Reshaping a nanobody interface against a Knr4/Smi1-like protein

The target was a Knr4/Smi1-like domain-containing protein from Bacillales, or possibly one domain of it.

Target sequence: MAEIFGSHKNLSLEQIEKFEIEYNVKLTKLYKIFLLKWNGGKVAPNLFTISGEQGRSVLNVFYGIGDMYDNLADFIDIMDERLPAGFIPIGDDPAGNAICLGTKEPYYEKIYFWDHEQEPENSDDMSNMYFLANNIEEFLNSLYGEDEQNNS

The binder was a nanobody of 123 residues, numbered sequentially here rather than by an antibody scheme.

Starting sequence: QVQLQESGGGLVQAGGSLRLSCAASGQTSRIQQMGWFRQAPGKEREFVALILKVKDKTYYADSVQGRFTISRDNAETTVYLQMNSLKPEDTAVYYCAAHTGAARLRRAQNLYWGQGTQVTVSS

Backbone model:
């Protein structure tokens, strides 16, 4: 079971709603429940599979709301007009690829991988976007570690 | 794709100041983070400062907070590191870095790097 560690000060729903107003974004129901439990942090185990062709990657960190270094506001600004409409970045991998949350239909709640090295000229082009999970909880449950000790 | 050129290094007395510059060229439109790292002899490369293009937001390592200032010009993709109140322990090769992906500059792999400029602070 994946464990989140290094999480920051707990959020209230009011703080999340204030963030939504300030950044003109509507966070999804399940993602807000996740943020209420863990305001950002690192995860272990943290490997995930993108696809048979794309392979796997490492979840580096989930962003939080607040003044912490890895904060959601900064990355929404960094990725502004680079993600397809209706997506926000919620975490990354070491290479600079993004873990993205769909905020609008047909991608509401869905978790996607954004491949930095295949970034298209048109940001609404989904060709570098790869489905990971139907929601944040499913994504967490899909994370795995390296093979068992007896295999290493 | 992105080239970084550093300048401004040199020898300075403790308590003195230096200003480093880093100019980015090539495909710079997607650079959203630029910053500085340093590496002293026998030590690992360490983060010094970064600036975000959006709102010019800055972050500093604890060891330089209050003494160093990172800035950028608005017309060119150039960043500066103003280093004041220099100490012998600031002696290092200073590297400019840039990132175009999602990960924070401090943690990201596949950064664009300059070749480095030597800063030597004599006691």

The site on the target was largely acidic. A helix presented D74 and D77 beside the nonpolar F75 and I78, while surrounding loops and strands supplied Y69, D70, R82, D92 to A98, and H116 to E121. All three of the nanobody's binding loops, CDR1 to CDR3, reached this surface. Every structure and outcome described here was computed by prediction, and none was measured.

Step 1 applied R30→N/K57→P/R106→G/R107→Q to the starting design. Binder R106 had rested on target Y69, while R30, K57 and R107 had formed salt bridges to target E119, D74 and the D70–D92 pair, respectively. This variant's predicted binding was far weaker than that of the start, which remained the current lead. No reliable complex emerged, perhaps because four positive charges facing an acidic surface had gone at once.

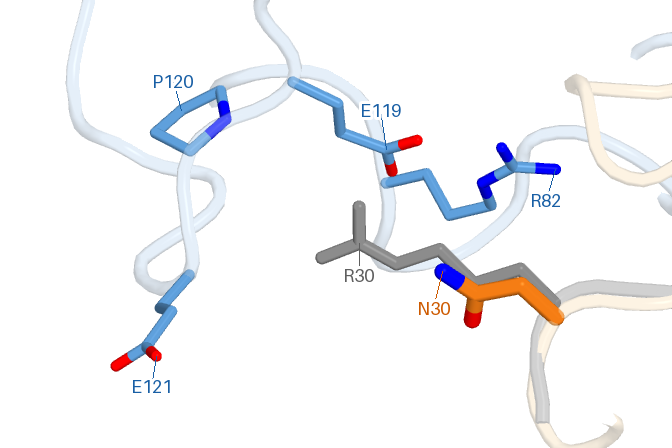
R30→N, overlaid on the earlier pose near target R82, E119, P120 and E121, with the old side chain gray, the new one orange and target residues blue. These views use one predicted model apiece and draw its polar contacts as dashes; the description keeps to bonds found in a majority of the models.

Step 2 made R30→F/K57→R/R104→T. Binder R30 and K57 had paired with target E119 and D74; R104 had lain against target Y69, D74 and F75, bonding to the Y69 backbone and the D74 carboxylate. The combination helped predicted binding and became the current lead. F30 found no lasting contact and T104 only grazed the target, but R57 paired with both target D74 and D77. Binder Y60, A103 and N110 gained hydrogen bonds to target Y69, D92 and A95, which may have outweighed the losses.

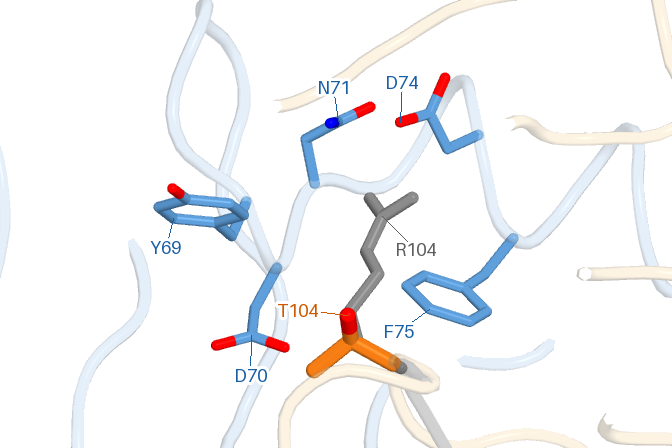
R104→T beside target Y69, D70, N71, D74 and F75.

Step 3 introduced L52→Y/K55→N/R57→E/T100→L. Binder L52 had leaned on target D74 and I78, K55 and R57 had paired with the helix's aspartates, and T100 had hydrogen-bonded to target R82 and H116. The complex was predicted to form far less readily, and the variant was dropped. Its placement was uncertain, but a glutamate facing target D74 and D77 would plausibly have been repelled.

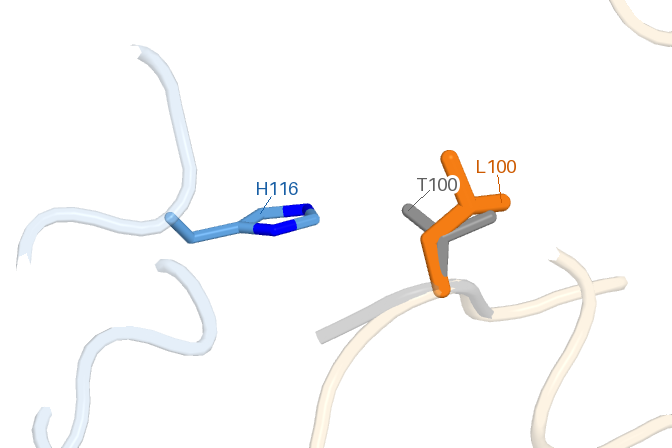
T100→L, overlaid on the earlier pose near target H116.

Step 4 combined L52→Y/R57→Y/R107→S/N110→S. Binder L52 and R57 had held the target helix, R107 had paired with target D70, and N110 had bonded to target A95 and E117. With these in place, modelled binding was far weaker than for the current lead. No dependable pose resulted; two aromatic rings may have crowded the helix while removing salt bridges to it.

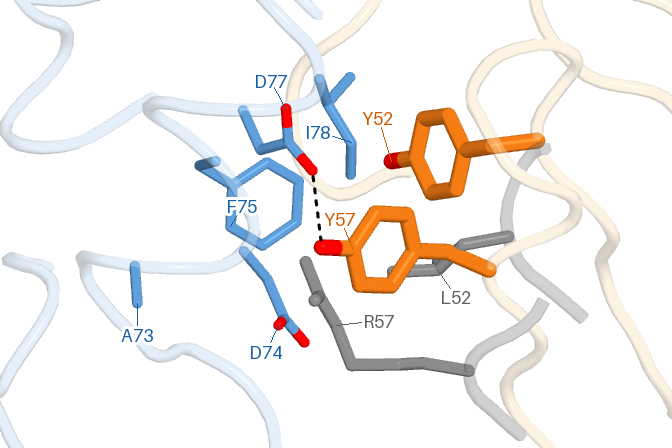
R57→Y and L52→Y beside target A73, D74, F75, D77 and I78.

Step 5 tested R106→N alone, replacing an arginine that had lain on target Y69 and paired with target D70. Predicted binding weakened sharply, so the arginine stayed. N106 only brushed Y69, and binder N110 lost its hold on target A95, although T104 gained a hydrogen bond to D70. Reduced packing and the missing salt bridge probably both mattered in this background.

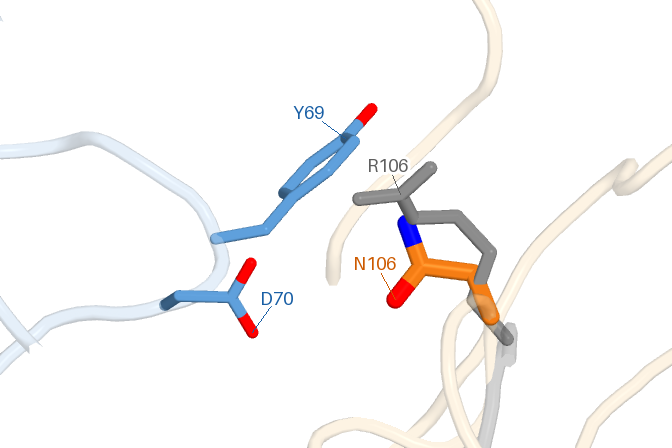
R106→N beside target Y69 and D70.

Step 6 made the reversion F30→R, where the phenylalanine had lacked a steady partner. This variant's computed binding was stronger, and it became the current lead. R30 again lay against target E119, formed a salt bridge with it and bonded to the backbone of target P120. Reconnecting CDR1 to that loop probably explained the gain, which came despite a lost hydrogen bond from binder N110 to target A95.

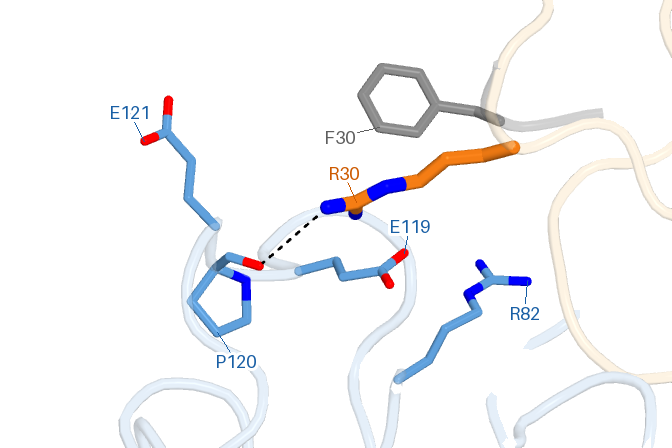
F30→R beside target R82, E119, P120 and E121.

Step 7 introduced L52→P/V54→P/A102→K. Binder L52 and V54 had covered target D74, I78 and D77, while A102 had sat against target A98, bonded backbone to backbone with target G96. The set badly hurt predicted binding and was discarded. With no trustworthy pose, distortion of CDR2 by the prolines and a lack of room for lysine remained equally possible causes.

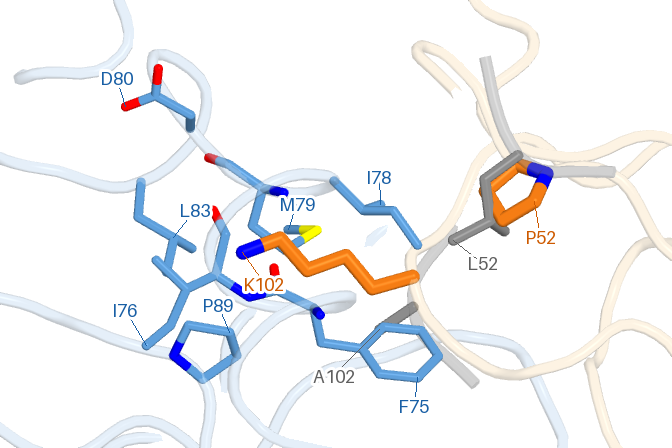
A102→K and L52→P, overlaid on the earlier pose near target residues including F75, I78 and M79.

Step 8 made L52→V/G101→S/R107→K. Binder L52 had touched target D74 and I78, G101 had skimmed target I78, R82, G96 and H116, and R107 had paired with target D70. The complex was expected to form far less readily than the current lead's, and its geometry was unresolved. Though modest, the changes may have shortened a useful nonpolar contact or strained a turn that needed glycine.

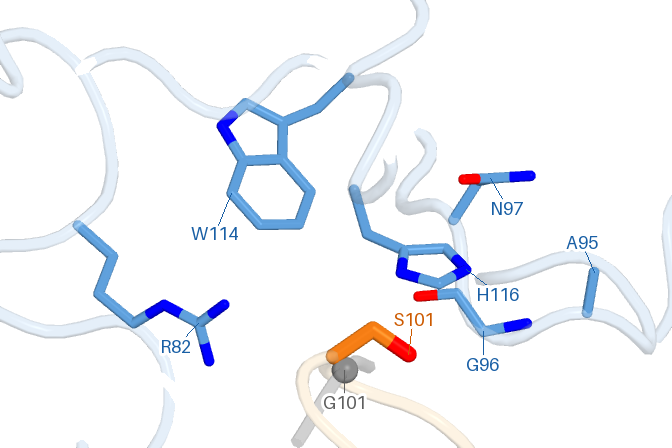
G101→S near target residues including R82, G96 and H116.

Step 9 combined Y59→I/A102→T/R107→V. Binder Y59 had rested on target Y69 and bonded to target N71 and D74; A102 had adjoined target G96 and A98, and R107 had paired with target D70. With these in place, predicted binding fell far below the current lead's. No convincing pose appeared. Isoleucine lacked tyrosine's hydroxyl, and branched threonine may have fitted alanine's space poorly.

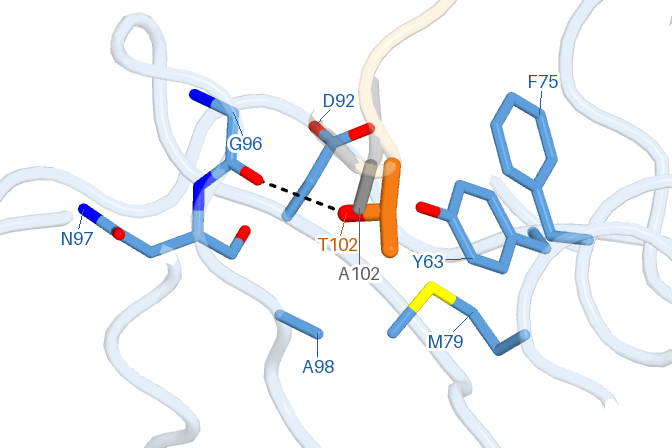
A102→T near target residues including F75, M79, G96 and A98.

Step 10 tested Q32→E at a CDR1 glutamine that had leaned on target I78. Predicted binding held steady, and the current lead kept Q32. Glutamate preserved the I78 contact, and binder N110 regained its bond to target A95. The similar shape apparently served as well, despite its charge.

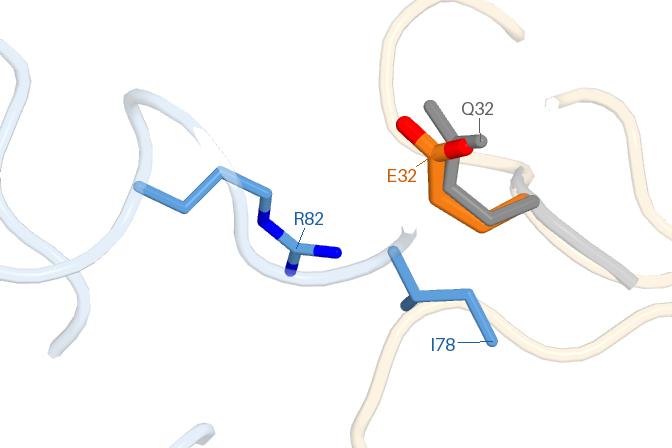
Q32→E beside target I78 and R82.

Step 11 introduced R30→F/L52→H/G101→T/A103→T. Binder R30 had held target E119 and P120, L52 had met the helix, G101 had lain near target G96, and A103 had touched and bonded to target D92. This variant's modelled binding was far weaker than the current lead's, with no reliable placement. F30 had already proved inferior to arginine, and the threonines may also have crowded CDR3 against the target.

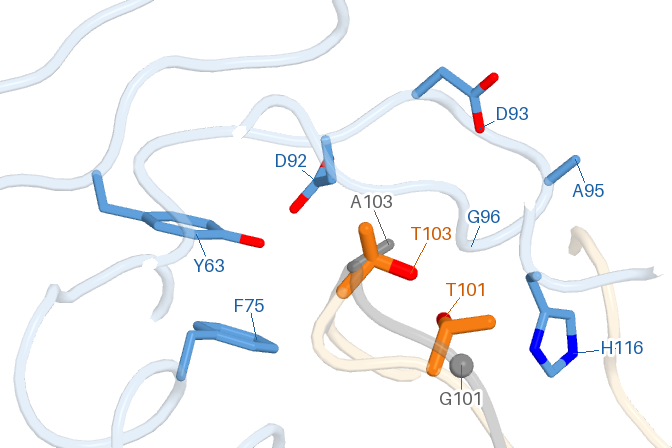
A103→T and G101→T, overlaid on the earlier pose near target residues including D92, G96 and H116.

Step 12 made R30→K/Y59→R/N110→Y. Binder R30 had engaged target E119 and P120, Y59 had contacted target Y69, N71 and D74, and N110 had only grazed target A95 and E117. The mutations greatly hurt predicted binding and were not kept. The pose was uncertain, but the result suggested that extra positive charge could not simply replace well-fitted side chains.

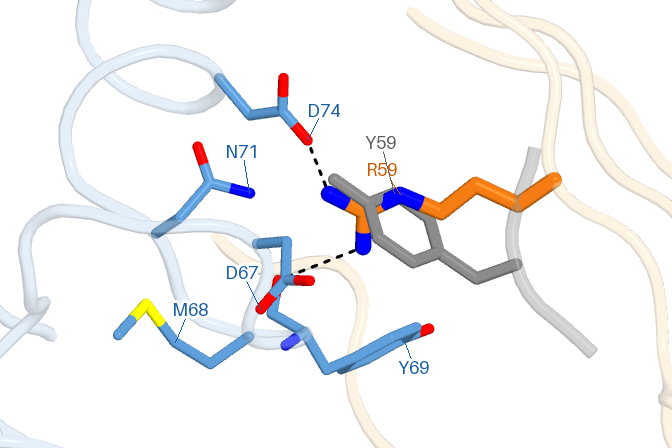
Y59→R beside target D67, M68, Y69, N71 and D74.

Step 13 combined A103→K/R107→G/N110→L. Binder A103 had nestled against target D92, R107 had paired with target D70, and N110 had lightly touched target A95 and E117. The complex was predicted to form far less readily, leaving the current lead unchanged. No firm pose emerged; lysine may have been too long for the space, however attractive the nearby aspartate.

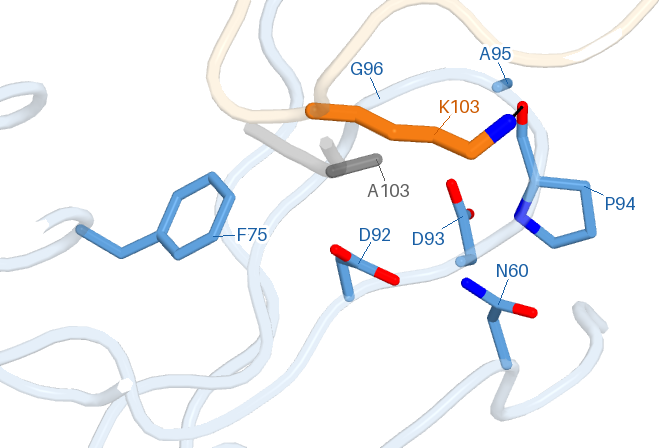
A103→K near target residues including N60, F75, D92 and P94.

Step 14 introduced R57→K/T100→D/T104→R/R106→D. Binder R57 had paired with target D74, T100 had bonded to target R82 and H116, T104 had made only glancing contacts, and R106 had rested on target Y69. With these in place, predicted binding was stronger, giving a new current lead.

R104 recovered its packing and bonds around target Y69, D74 and F75, and K57 kept the D74 salt bridge. D100 added packing against target H116, and D106 both touched and hydrogen-bonded to Y69. Elsewhere, binder R30, L50 and R107 gained contacts while F47, Y60 and A103 lost some. A closer CDR3 fit plausibly helped, though no mutation was isolated. Position 106 evidently did not need a positive charge here.

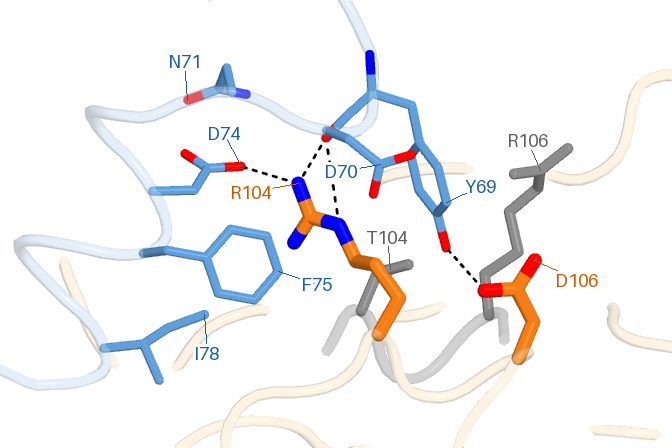
T104→R and R106→D beside target Y69, D70, N71, D74, F75 and I78.

Step 15 made R30→S/K55→R/H99→N/D100→E. Binder R30 had contacted target R82, E119 and P120, K55 had paired with target D77, H99 had skimmed target G96, and D100 had bonded to target R82 and H116. Computed binding weakened greatly, and the variant was set aside. R55 kept the salt bridge, but S30 and N99 had no stable partners and E100 lost H116. Releasing the target's H116–P120 loop at two points was a likely cause.

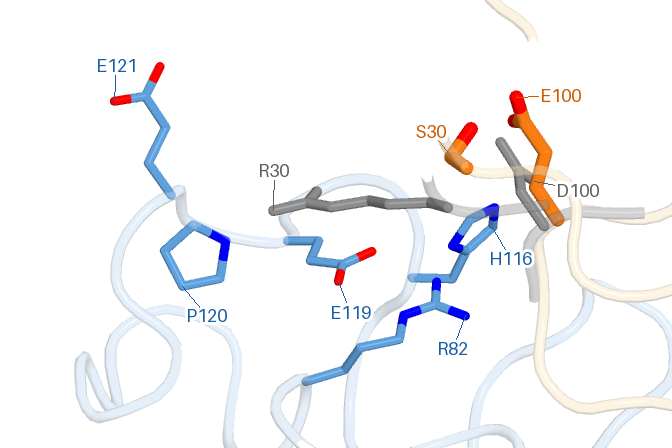
R30→S and D100→E beside target R82, H116, E119, P120 and E121.

Step 16 combined Q32→G/R107→S/Q109→T. Binder Q32 had leaned on target I78, R107 had paired with target D70 and D92, and Q109 had lain on target P94, bonded through their backbones. This variant's predicted binding was stronger, and it became the current lead. G32 and S107 scarcely reached the target, but T109 added a further hydrogen bond to the P94 backbone, and binder A103 regained its bond to D92. CDR3 may have settled better, although the contacts did not fully explain a gain despite the lost salt bridges.

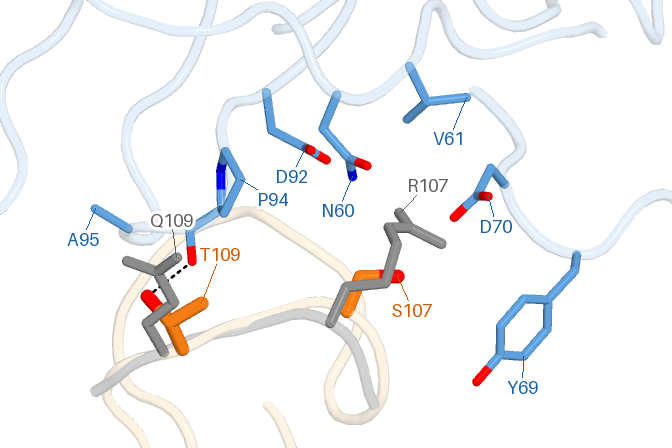
R107→S and Q109→T near target residues including N60, D70, D92 and P94.

Step 17 tested R30→Y. The arginine had paired with target E119 and bonded to target P120, but also lay against the like-charged target R82. The mutation left predicted binding essentially unchanged, so R30 stayed. Tyrosine kept the backbone bond to R82 and the packing on R82 and E119. Relief of repulsion may have offset the lost polar contacts; unlike F30 in an earlier background, this ring remained engaged.

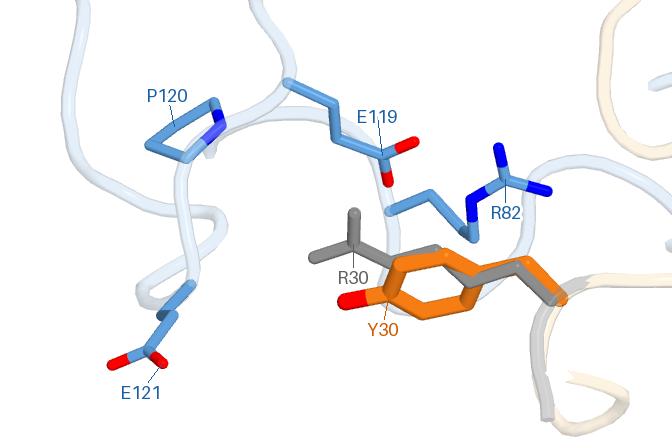
R30→Y beside target R82, E119, P120 and E121.

Step 18 introduced L52→P/R104→H/D106→G. Binder L52 had covered target D74 and I78, R104 had engaged target Y69, D74 and F75, and D106 had bonded to Y69. The complex was expected to form far less readily, and the current lead stood. P52 lost steady contact, H104 stayed near Y69 and F75 but lacked the D74 salt bridge, and G106 hardly reached Y69. Together these losses probably loosened the grip on the helix and its neighboring loop.

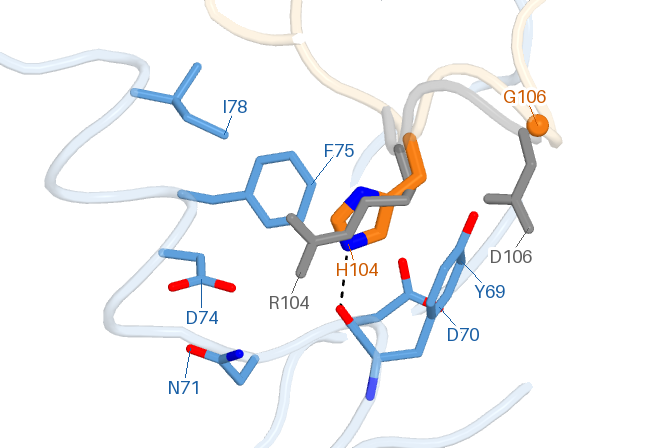
R104→H and D106→G beside target Y69, D70, N71, D74, F75 and I78.

The best design overall came from step 16, with predicted binding far better than the start's and a confidently modelled interface. After the reversions, its net mutations were Q32→G/T100→D/R106→D/R107→S/Q109→T.

Final sequence: QVQLQESGGGLVQAGGSLRLSCAASGQTSRIGQMGWFRQAPGKEREFVALILKVKDKTYYADSVQGRFTISRDNAETTVYLQMNSLKPEDTAVYYCAAHDGAARLDSATNLYWGQGTQVTVSS

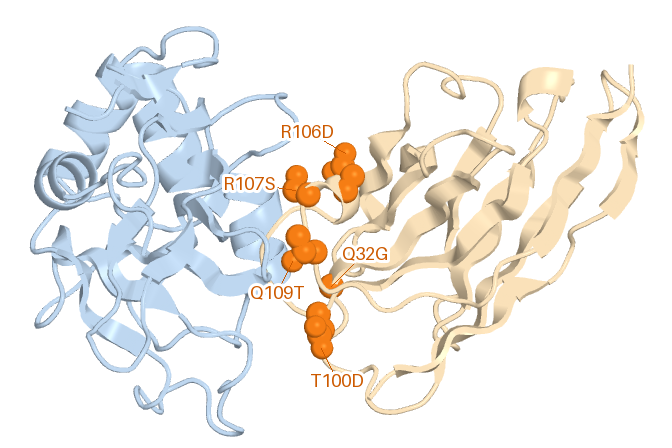
The whole final complex, with the target pale blue, the binder pale orange and side chains that differ from the start as orange spheres.

The predictions favored a binder that met target D74 and D77 with positive side chains at 55, 57 and 104, although threonine at 104 was tolerated in one combination. Binder L52 covered target I78, while L50, Y59, R104 and D106 surrounded target Y69. Position 30 did best with a large side chain that stayed in contact with target E119, either arginine or tyrosine. In CDR3, the favored pattern was aspartate at 100 facing target H116, small residues at 101 to 103, and hydrogen bonds from T109 and N110 to the backbone of target P94 and A95. Positive charge at 106 and 107 was dispensable in that setting.

The predictions disfavored sets that replaced binder L52 or Y59, put proline in CDR2, enlarged residues 101 to 103 or removed the positive charge at 57, though none of these changes was tested alone. Loosening the contact between binder position 106 and target Y69 also went with much weaker predicted binding. On this acidic target, the modelled interface rewarded well-placed charges and a close fit more than a high overall positive charge.